The binder covers a mostly helical surface of nitrile hydratase regulator 2 from Mycobacteriales, where leucine, valine, alanine and phenylalanine side chains form a nonpolar patch edged with charged residues.

Target sequence: MTTQRNEELAFAVLADQVRRQILDTLATHGECNAGFISDQISTVGRTTVSTHLKALRLSGVIVERRQGRHRLFSIDPSGPANDALQFLRDVLGRALEAGSNASELPTTATEDSDAASVRRRA

The starting design, a four-helix minibinder of 87 residues: SAALEFKRIFARAIERNGMPKEAAELLADLQASFMLENGMEAGERVLEVLREMEREAPDDSSKRRNAKFFIRSLEEALEEFRRRQAQ

This is the structural model for those sequences.
């Protein structure tokens, strides 16, 4: 890979990773404040995490609840944005498998219904 | 870069087809990152997978509606992207 391509790829991957890490943190730990989320993501500062949290909130993927002075964030599991995001992740996973026979693919069929509970899938 | 230009085009298509702007940006970022890692031509492969998923999805299912939504948005974005590259 050339130096310029590597730099562009690294930037795009890092920005995507921060948003994915926020969502993973909320999916794993449930409702969290910004400080806790920022502590889980050591690659960027708190201001950057706050900017992504605002974008995710405005998109409808996460919601903010106030509890006294605290601002708590959580995934909105019934939101249309979250549904679309999860669907697109599944499509991209399948597209990657079709290109290289790699990632989450079982031996044959592309069904992800009940078999998805198998630890190897996750 | 080509991936950033595509991201903008796809986000606009997604928003035009009914998603809030910020959600459209997140969805477009995910797709553009995939194409950056796997080549810009991988967008056609994604479209093929979407068409397969639409055909196999149960009638009136959320999977079928999502597949139709992304097929429309991705076709529009790929067509516009190719047109801009050809100018």
């Amino acid at each position: 890979m050339t130096t310029q391509r590597n730099e562009e790829l690294a930037f795009a991957v890092l920005a995507d990773q921060v948003r994915r890490q926020i969502l993973d943190t909320l999916a794993t730990h449930g409702e969290c404040n910004a400080g806790f989320i920022s502590d889980q993501i050591s690659t960027v500062g708190r201001t950057t995490v706050s900017t992504h949290l605002k974008a995710l909130r405005l998109s409808g993927v996460i919601v903010e609840r106030r509890q006294g002075r605290h601002r708590l964030f959580s995934i909105d599991p019934s939101g249309p944005a979250n549904d679309a995001l999860q669907f697109l992740r599944d499509v991209l996973g399948r597209a990657l498998e079709a290109g290289s026979n790699a990632s989450e693919l079982p031996t044959t069929a592309t069904e992800d219904s009940d078999a998805a509970s198998v630890r190897r899938r996750a | 870069s080509a991936a950033l230009e595509f991201k903008r085009i796809f986000a606009r298509a997604i928003e035009r087809n009914g998603m809030p702007k910020e959600a459209a940006e997140l969805l477009a970022d995910l797709q553009a990152s995939f194409m950056l890692e796997n080549g810009m031509e991988a967008g056609e492969r994604v479209l093929e997978v979407l068409r397969e998923m639409e055909r196999e999805a149960p009638d009136d299912s959320s999977k079928r509606r999502n597949a139709k939504f992304f097929i429309r948005s991705l076709e529009e974005a790929l067509e516009e992207f190719r047109r801009r590259q050809a100018q």

Binder helices 2, 3 and 4 lie against the target helix bearing Phe87, Leu88, Val91 and Leu92, and helix 2 also reaches target Arg19 and Ser59. All structures and binding effects here are computed, not measured. Each step mutates the incumbent, the best binder so far.

Step 1 changes Leu30 to Glu in helix 2, which basically leaves predicted binding as it was. The leucine touches target Leu88 and Leu92; the glutamate keeps Leu88, adds Leu85 and forms salt bridges with Arg20 and Arg89. These gains may be offset by losing Leu92 and sitting near the target's negative Asp16. Leu30 stays.

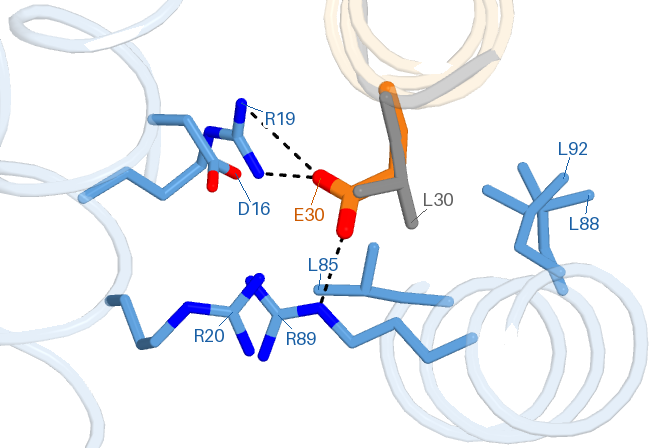
Leu30 to Glu, with the old side chain gray, the new one orange, and target residues including Asp16, Arg20, Leu88 and Arg89 blue. Here and below, any dashes link polar atoms that lie close in one sampled model; the text follows the consensus of the predictions, so the two can differ.

Step 2 combines Pro20 to Ser, Val46 to Met, Leu50 to Val and Asn66 to Val. The variant is predicted to perform far worse than the incumbent and cannot be placed reliably. In the incumbent, Val46 and Leu50 of helix 3 cover target Phe87, Val91 and Leu92, while Asn66 hydrogen-bonds to target Asp83. Disturbing this fit may explain the loss, but no single mutation can be blamed.

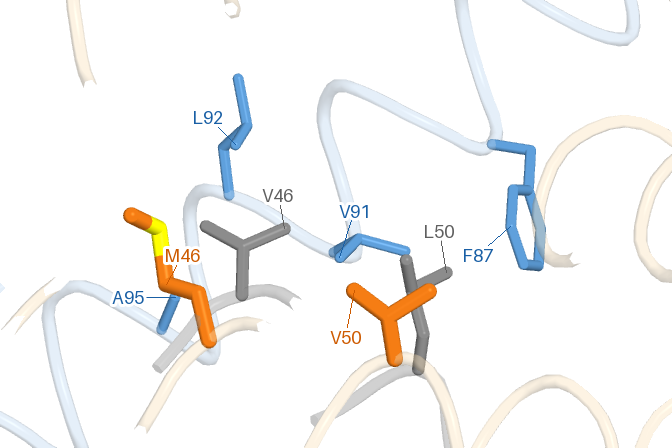
Val46 to Met and Leu50 to Val, overlaid on the earlier pose by target Phe87, Val91 and Leu92.

Step 3, Leu36 to Ala, registers essentially no computed change from the incumbent. Neither side chain at this helix 2 position holds a lasting contact. Binder Lys63 and Ala67 settle against target Phe87 without evident benefit, and Leu36 stays.

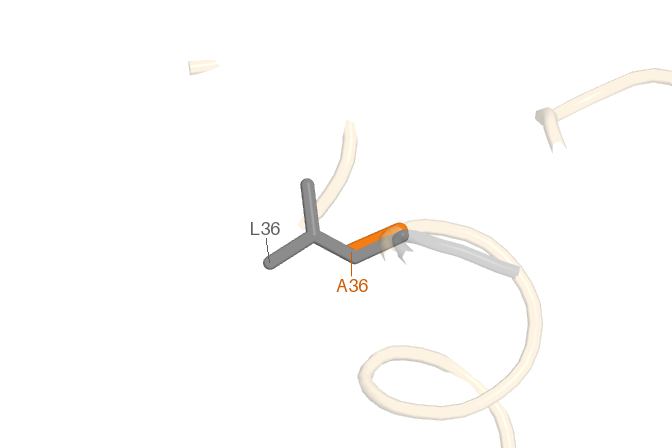
Leu36 to Ala, with the old binder overlaid on the new pose and no target residue nearby.

Step 4, Lys63 to Arg, modelled in complex, seems no different as a binder. The helix 4 lysine only grazes target Phe87, whereas arginine rests on it and pairs with target Asp90. Perhaps cancelling this, binder Asn66 loses its hydrogen bond and Glu22 leaves target Leu58. The incumbent stands.

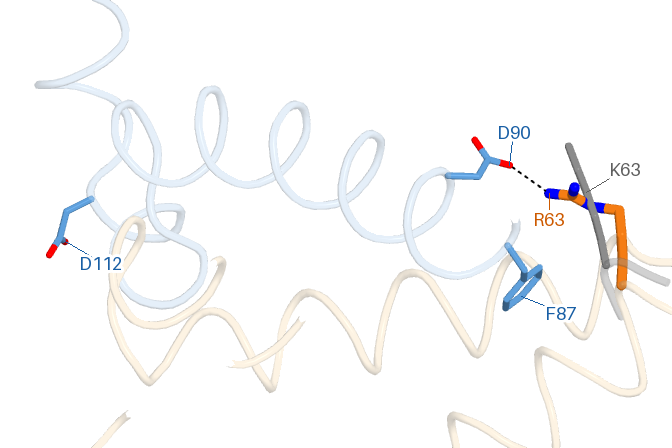
Lys63 to Arg beside target Phe87 and Asp90.

Step 5 is Lys7 to Val, and its predicted binding is far worse than the incumbent's. The helix 1 lysine sits near target Arg19, so removing its charge might look helpful, yet no dependable pose emerges. The contacts do not explain this.

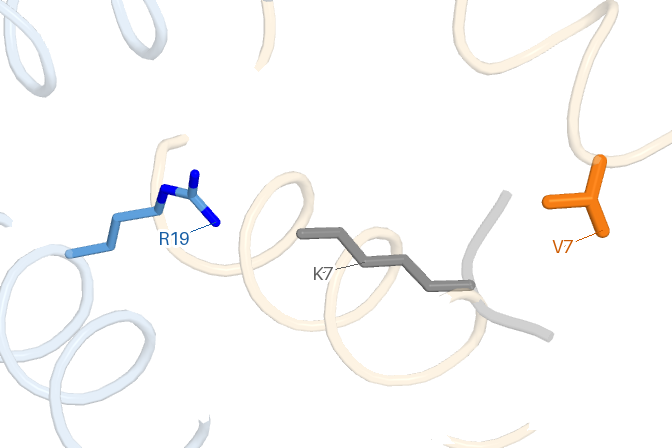
Lys7 to Val, overlaid on the earlier pose near target Arg19.

Step 6 makes Glu22 to Ala, Leu30 to Glu, Lys63 to Arg and Arg82 to Lys, which together leave expected binding about where it was. Ala22 still touches target Leu58 and Ser59, Glu30 pairs with target Arg19 and Arg89 but lies near Asp16, and Arg63 pairs with target Asp90. Position 82 has no steady partner. The added salt bridges bring no net advantage, and nothing is kept.

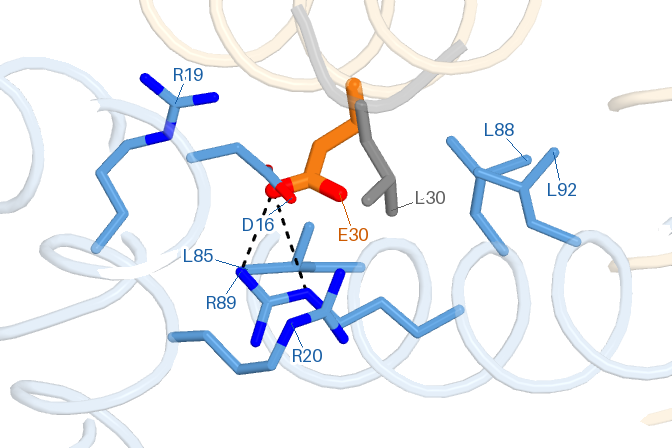
Leu30 to Glu among target Asp16, Arg19, Leu85 and Arg89.

Step 7 combines Ala2 to Pro, Pro20 to Asn, Arg45 to Tyr and Lys63 to Arg. The variant is predicted to perform better than the incumbent. Loop residue Asn20 hydrogen-bonds to the backbone of target Ser59, which proline only brushes. Tyr45 in helix 3 keeps target Gly99 and adds Ala102, Arg63 again pairs with target Asp90, and Pro2 makes no stable contact. Arg63 alone is neutral in step 4, so the others probably contribute, in unknown shares. All four carry forward.

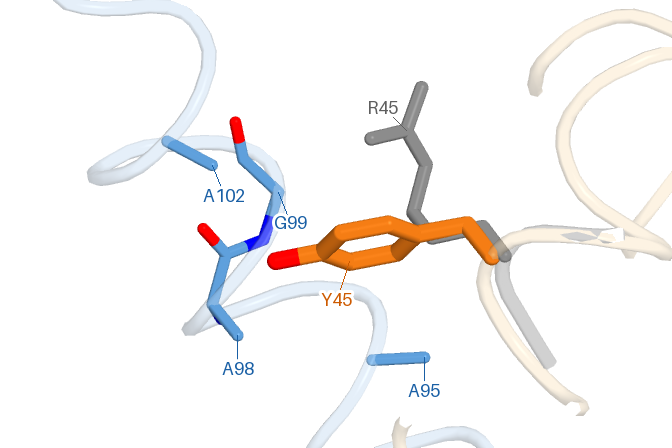
Arg45 to Tyr beside target Gly99 and Ala102.

Step 8, with Ala23 to Val, Leu27 to Asp, Leu36 to Phe and Ala67 to Leu, registers a large computed regression, with no trustworthy pose. Leu27 in helix 2 normally nestles among target Ala84, Leu85 and Leu88, where a buried charge would be costly. Larger residues at 23 and 67 could also crowd target Ser59 and Phe87.

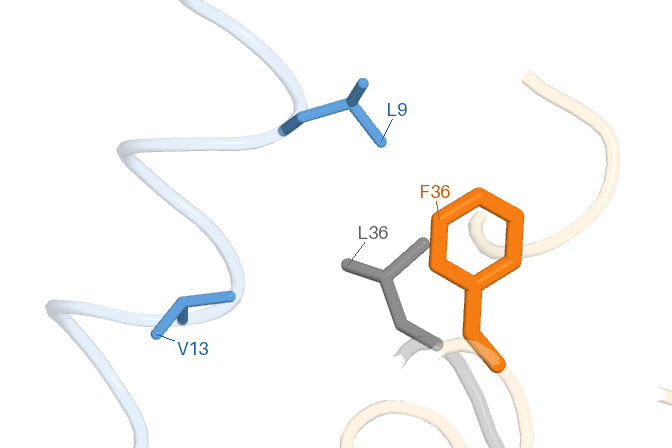
Leu36 to Phe, overlaid on the earlier pose by target Leu9 and Val13.

Step 9, Val49 to Thr, seems in the modelled complex to bind much as the incumbent does. Threonine resembles valine in shape and keeps the helix 3 contacts with target Val91, Arg94 and Ala95. The incumbent is unchanged.

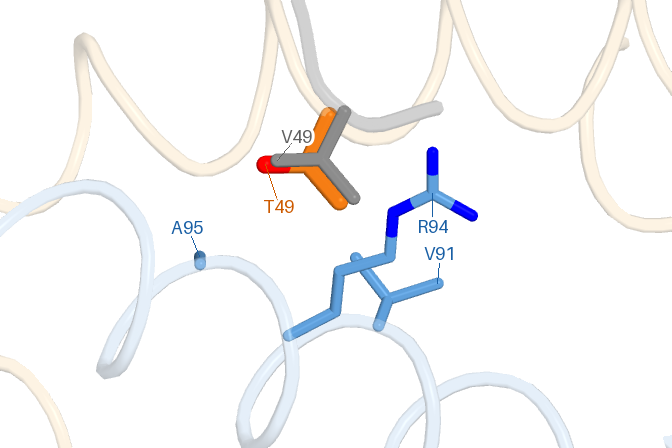
Val49 to Thr against target Val91, Arg94 and Ala95.

Step 10 brings Ser1 to Phe, Leu27 to Asp, Phe34 to Val and Val46 to Tyr. Predicted binding is far worse than the incumbent's, and the placement is uncertain. Asp27 is again a suspect, but shrinking Phe34 could uncover target Leu92, Ala95 and Leu96, and tyrosine may not fit where Val46 meets target Leu92.

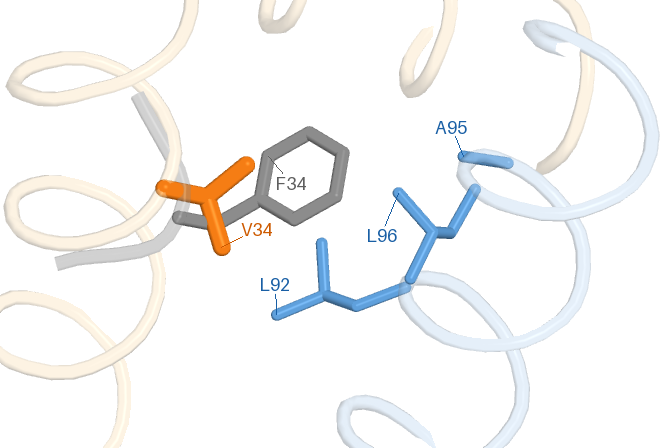
Phe34 to Val, overlaid on the earlier pose by target Leu92, Ala95 and Leu96.

Step 11 changes Leu26 to Gln, which sharply reduces predicted binding. This helix 2 leucine lies against target Arg19, Leu56 and Ser59. Glutamine hydrogen-bonds to target Ser59 and the Ala55 backbone but loses Leu56, while binder Tyr45 leaves target Gly99. The new bonds apparently cannot repay the lost nonpolar packing and the cost of stripping water from an amide.

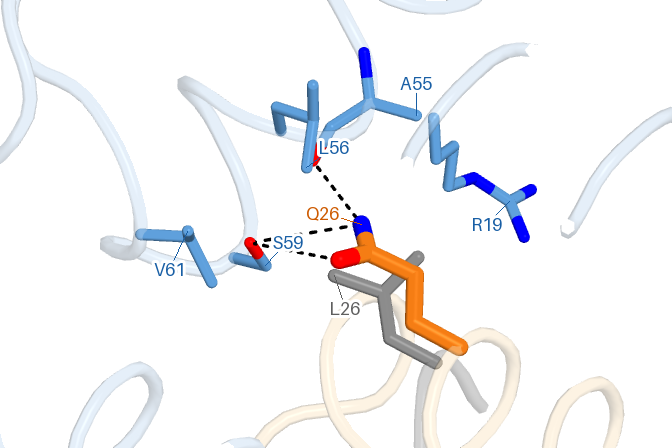
Leu26 to Gln among target Arg19, Ala55, Leu56 and Ser59.

Step 12 combines Leu27 to Met, Tyr45 to Arg, Leu50 to Ile and Phe70 to Leu. The variant is expected to perform worse than the incumbent. Each position gives up a target partner: Leu85, Ala102, Phe87 and Ala84, respectively. Despite new contacts from binder Met53 and Asn66, the fit seems poorer, suggesting that shape matters as well as hydrophobicity.

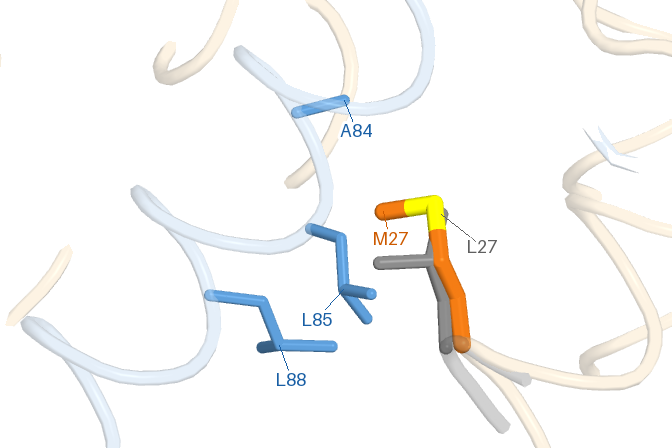
Leu27 to Met beside target Ala84, Leu85 and Leu88.

Step 13, with Phe34 to Gln, Glu37 to Arg, Asn38 to Thr and Tyr45 to Leu, marks a steep predicted regression. The binder adopts a different pose, with Gln34 disengaged, Thr38 on target Ala15, and Leu45 on target Phe11, Leu14 and Leu88. Losing the Phe34 ring plausibly frees helix 2, though its effect is not isolated.

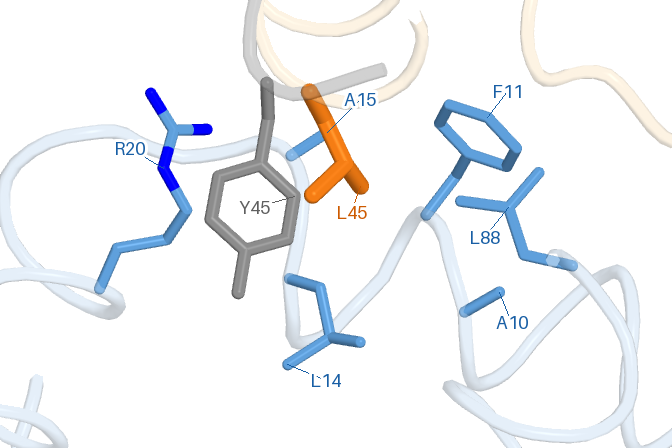
Tyr45 to Leu near target Phe11, Leu14 and Leu88, with the old binder overlaid on the new pose.

Step 14, Glu22 to Gln, modelled in complex, seems a stronger binder. Both side chains touch target Leu58 and Ser59 from early in helix 2, and a neutral amide may suit that uncharged spot better. Farther off, binder Ser1 and Leu36 gain target Glu8, Glu37 gains target Leu9, and Tyr45 loses target Gly99, so a small overall shift may contribute. Gln22 carries forward.

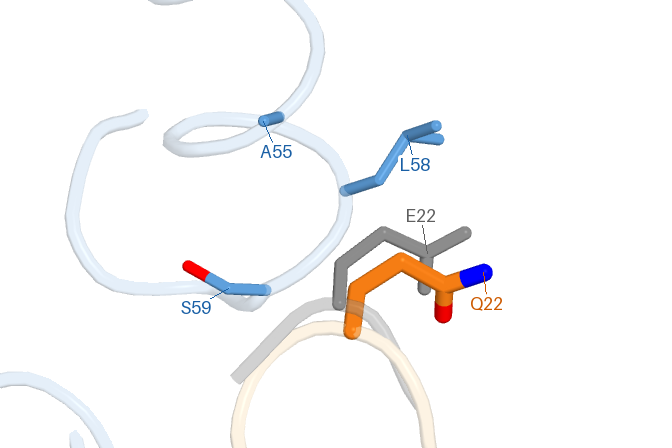
Glu22 to Gln beside target Ala55, Leu58 and Ser59.

Step 15 pairs Ser33 to Thr with Val49 to Thr, and computed binding is better than the incumbent's. Serine scarcely reaches target Ala12 from helix 2, whereas threonine, with its extra methyl, rests on Ala12 and Val13. Thr49 keeps valine's contacts and is neutral alone in step 9, making Thr33 the likelier cause. Both carry forward.

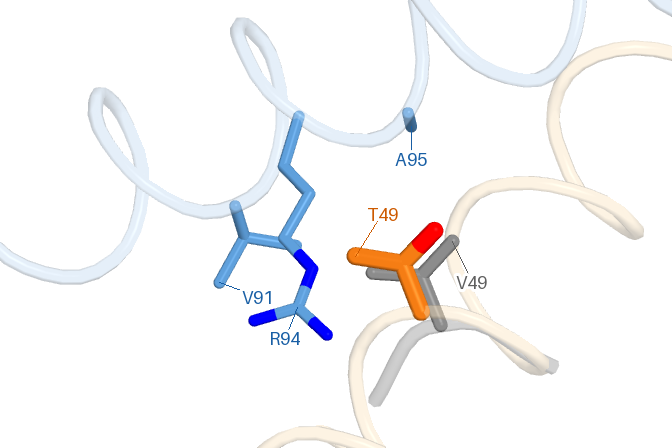
Val49 to Thr with target Val91, Arg94 and Ala95.

Step 16 makes Gln31 to Leu, Leu36 to Ala, Tyr45 to Arg and Asn66 to Phe, which together greatly reduce predicted binding. Phe66 touches target Asp83, Ala84 and Phe87 but cannot supply asparagine's hydrogen bond. Ala36 releases target Glu8 and Leu9, and binder Ser1 and Thr33 lose target Glu8 and Val13, respectively. Either region could account for the drop.

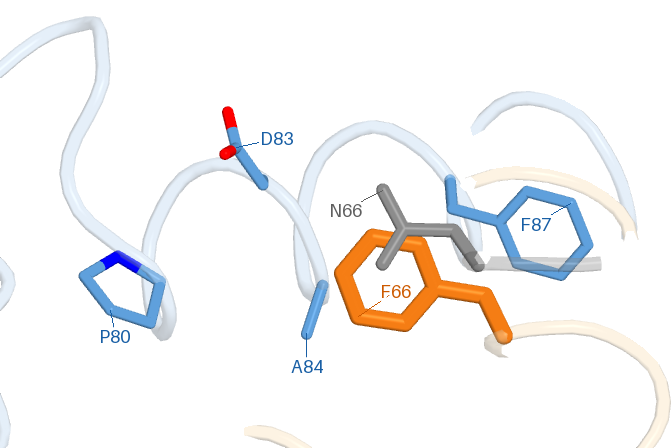
Asn66 to Phe among target Pro80, Asp83, Ala84 and Phe87.

The best design is that of step 15, predicted to bind far better than the start. It carries Ala2 to Pro, Pro20 to Asn, Glu22 to Gln, Ser33 to Thr, Arg45 to Tyr, Val49 to Thr and Lys63 to Arg.

Its sequence: SPALEFKRIFARAIERNGMNKQAAELLADLQATFMLENGMEAGEYVLETLREMEREAPDDSSRRRNAKFFIRSLEEALEEFRRRQAQ

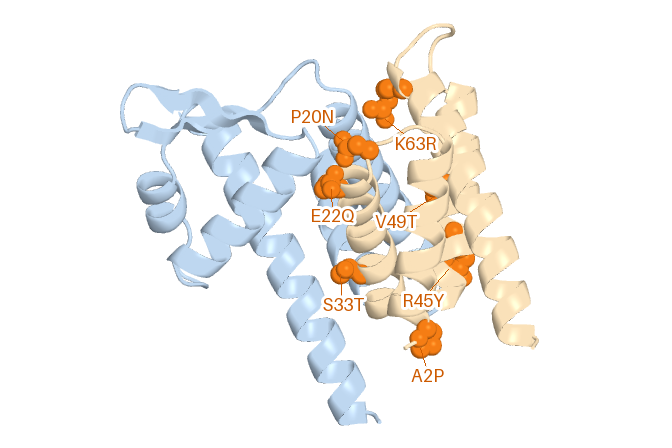
The final complex, target pale blue and binder pale orange, with side chains that differ from the start as orange spheres.

The predictions favor a closely fitted nonpolar center: binder Leu26 against target Leu56, and binder Leu27, Phe34, Val46, Leu50 and Phe70 along the target helix from Ala84 to Leu96. Of these, only Leu26 is tested alone. At the rim they favor neutral polar binder residues, with Gln22 and probably Asn20 by target Ser59, Thr33 on target Ala12 and Val13, and Asn66 bonded to target Asp83. Binder position 30 tolerates glutamate and 49 threonine, while extra salt bridges from 30 or 63 bring no predicted gain by themselves. The predictions argue against replacing Lys7 with valine, putting polar side chains at 26 and probably at 27 or 34, and reshaping several central side chains at once.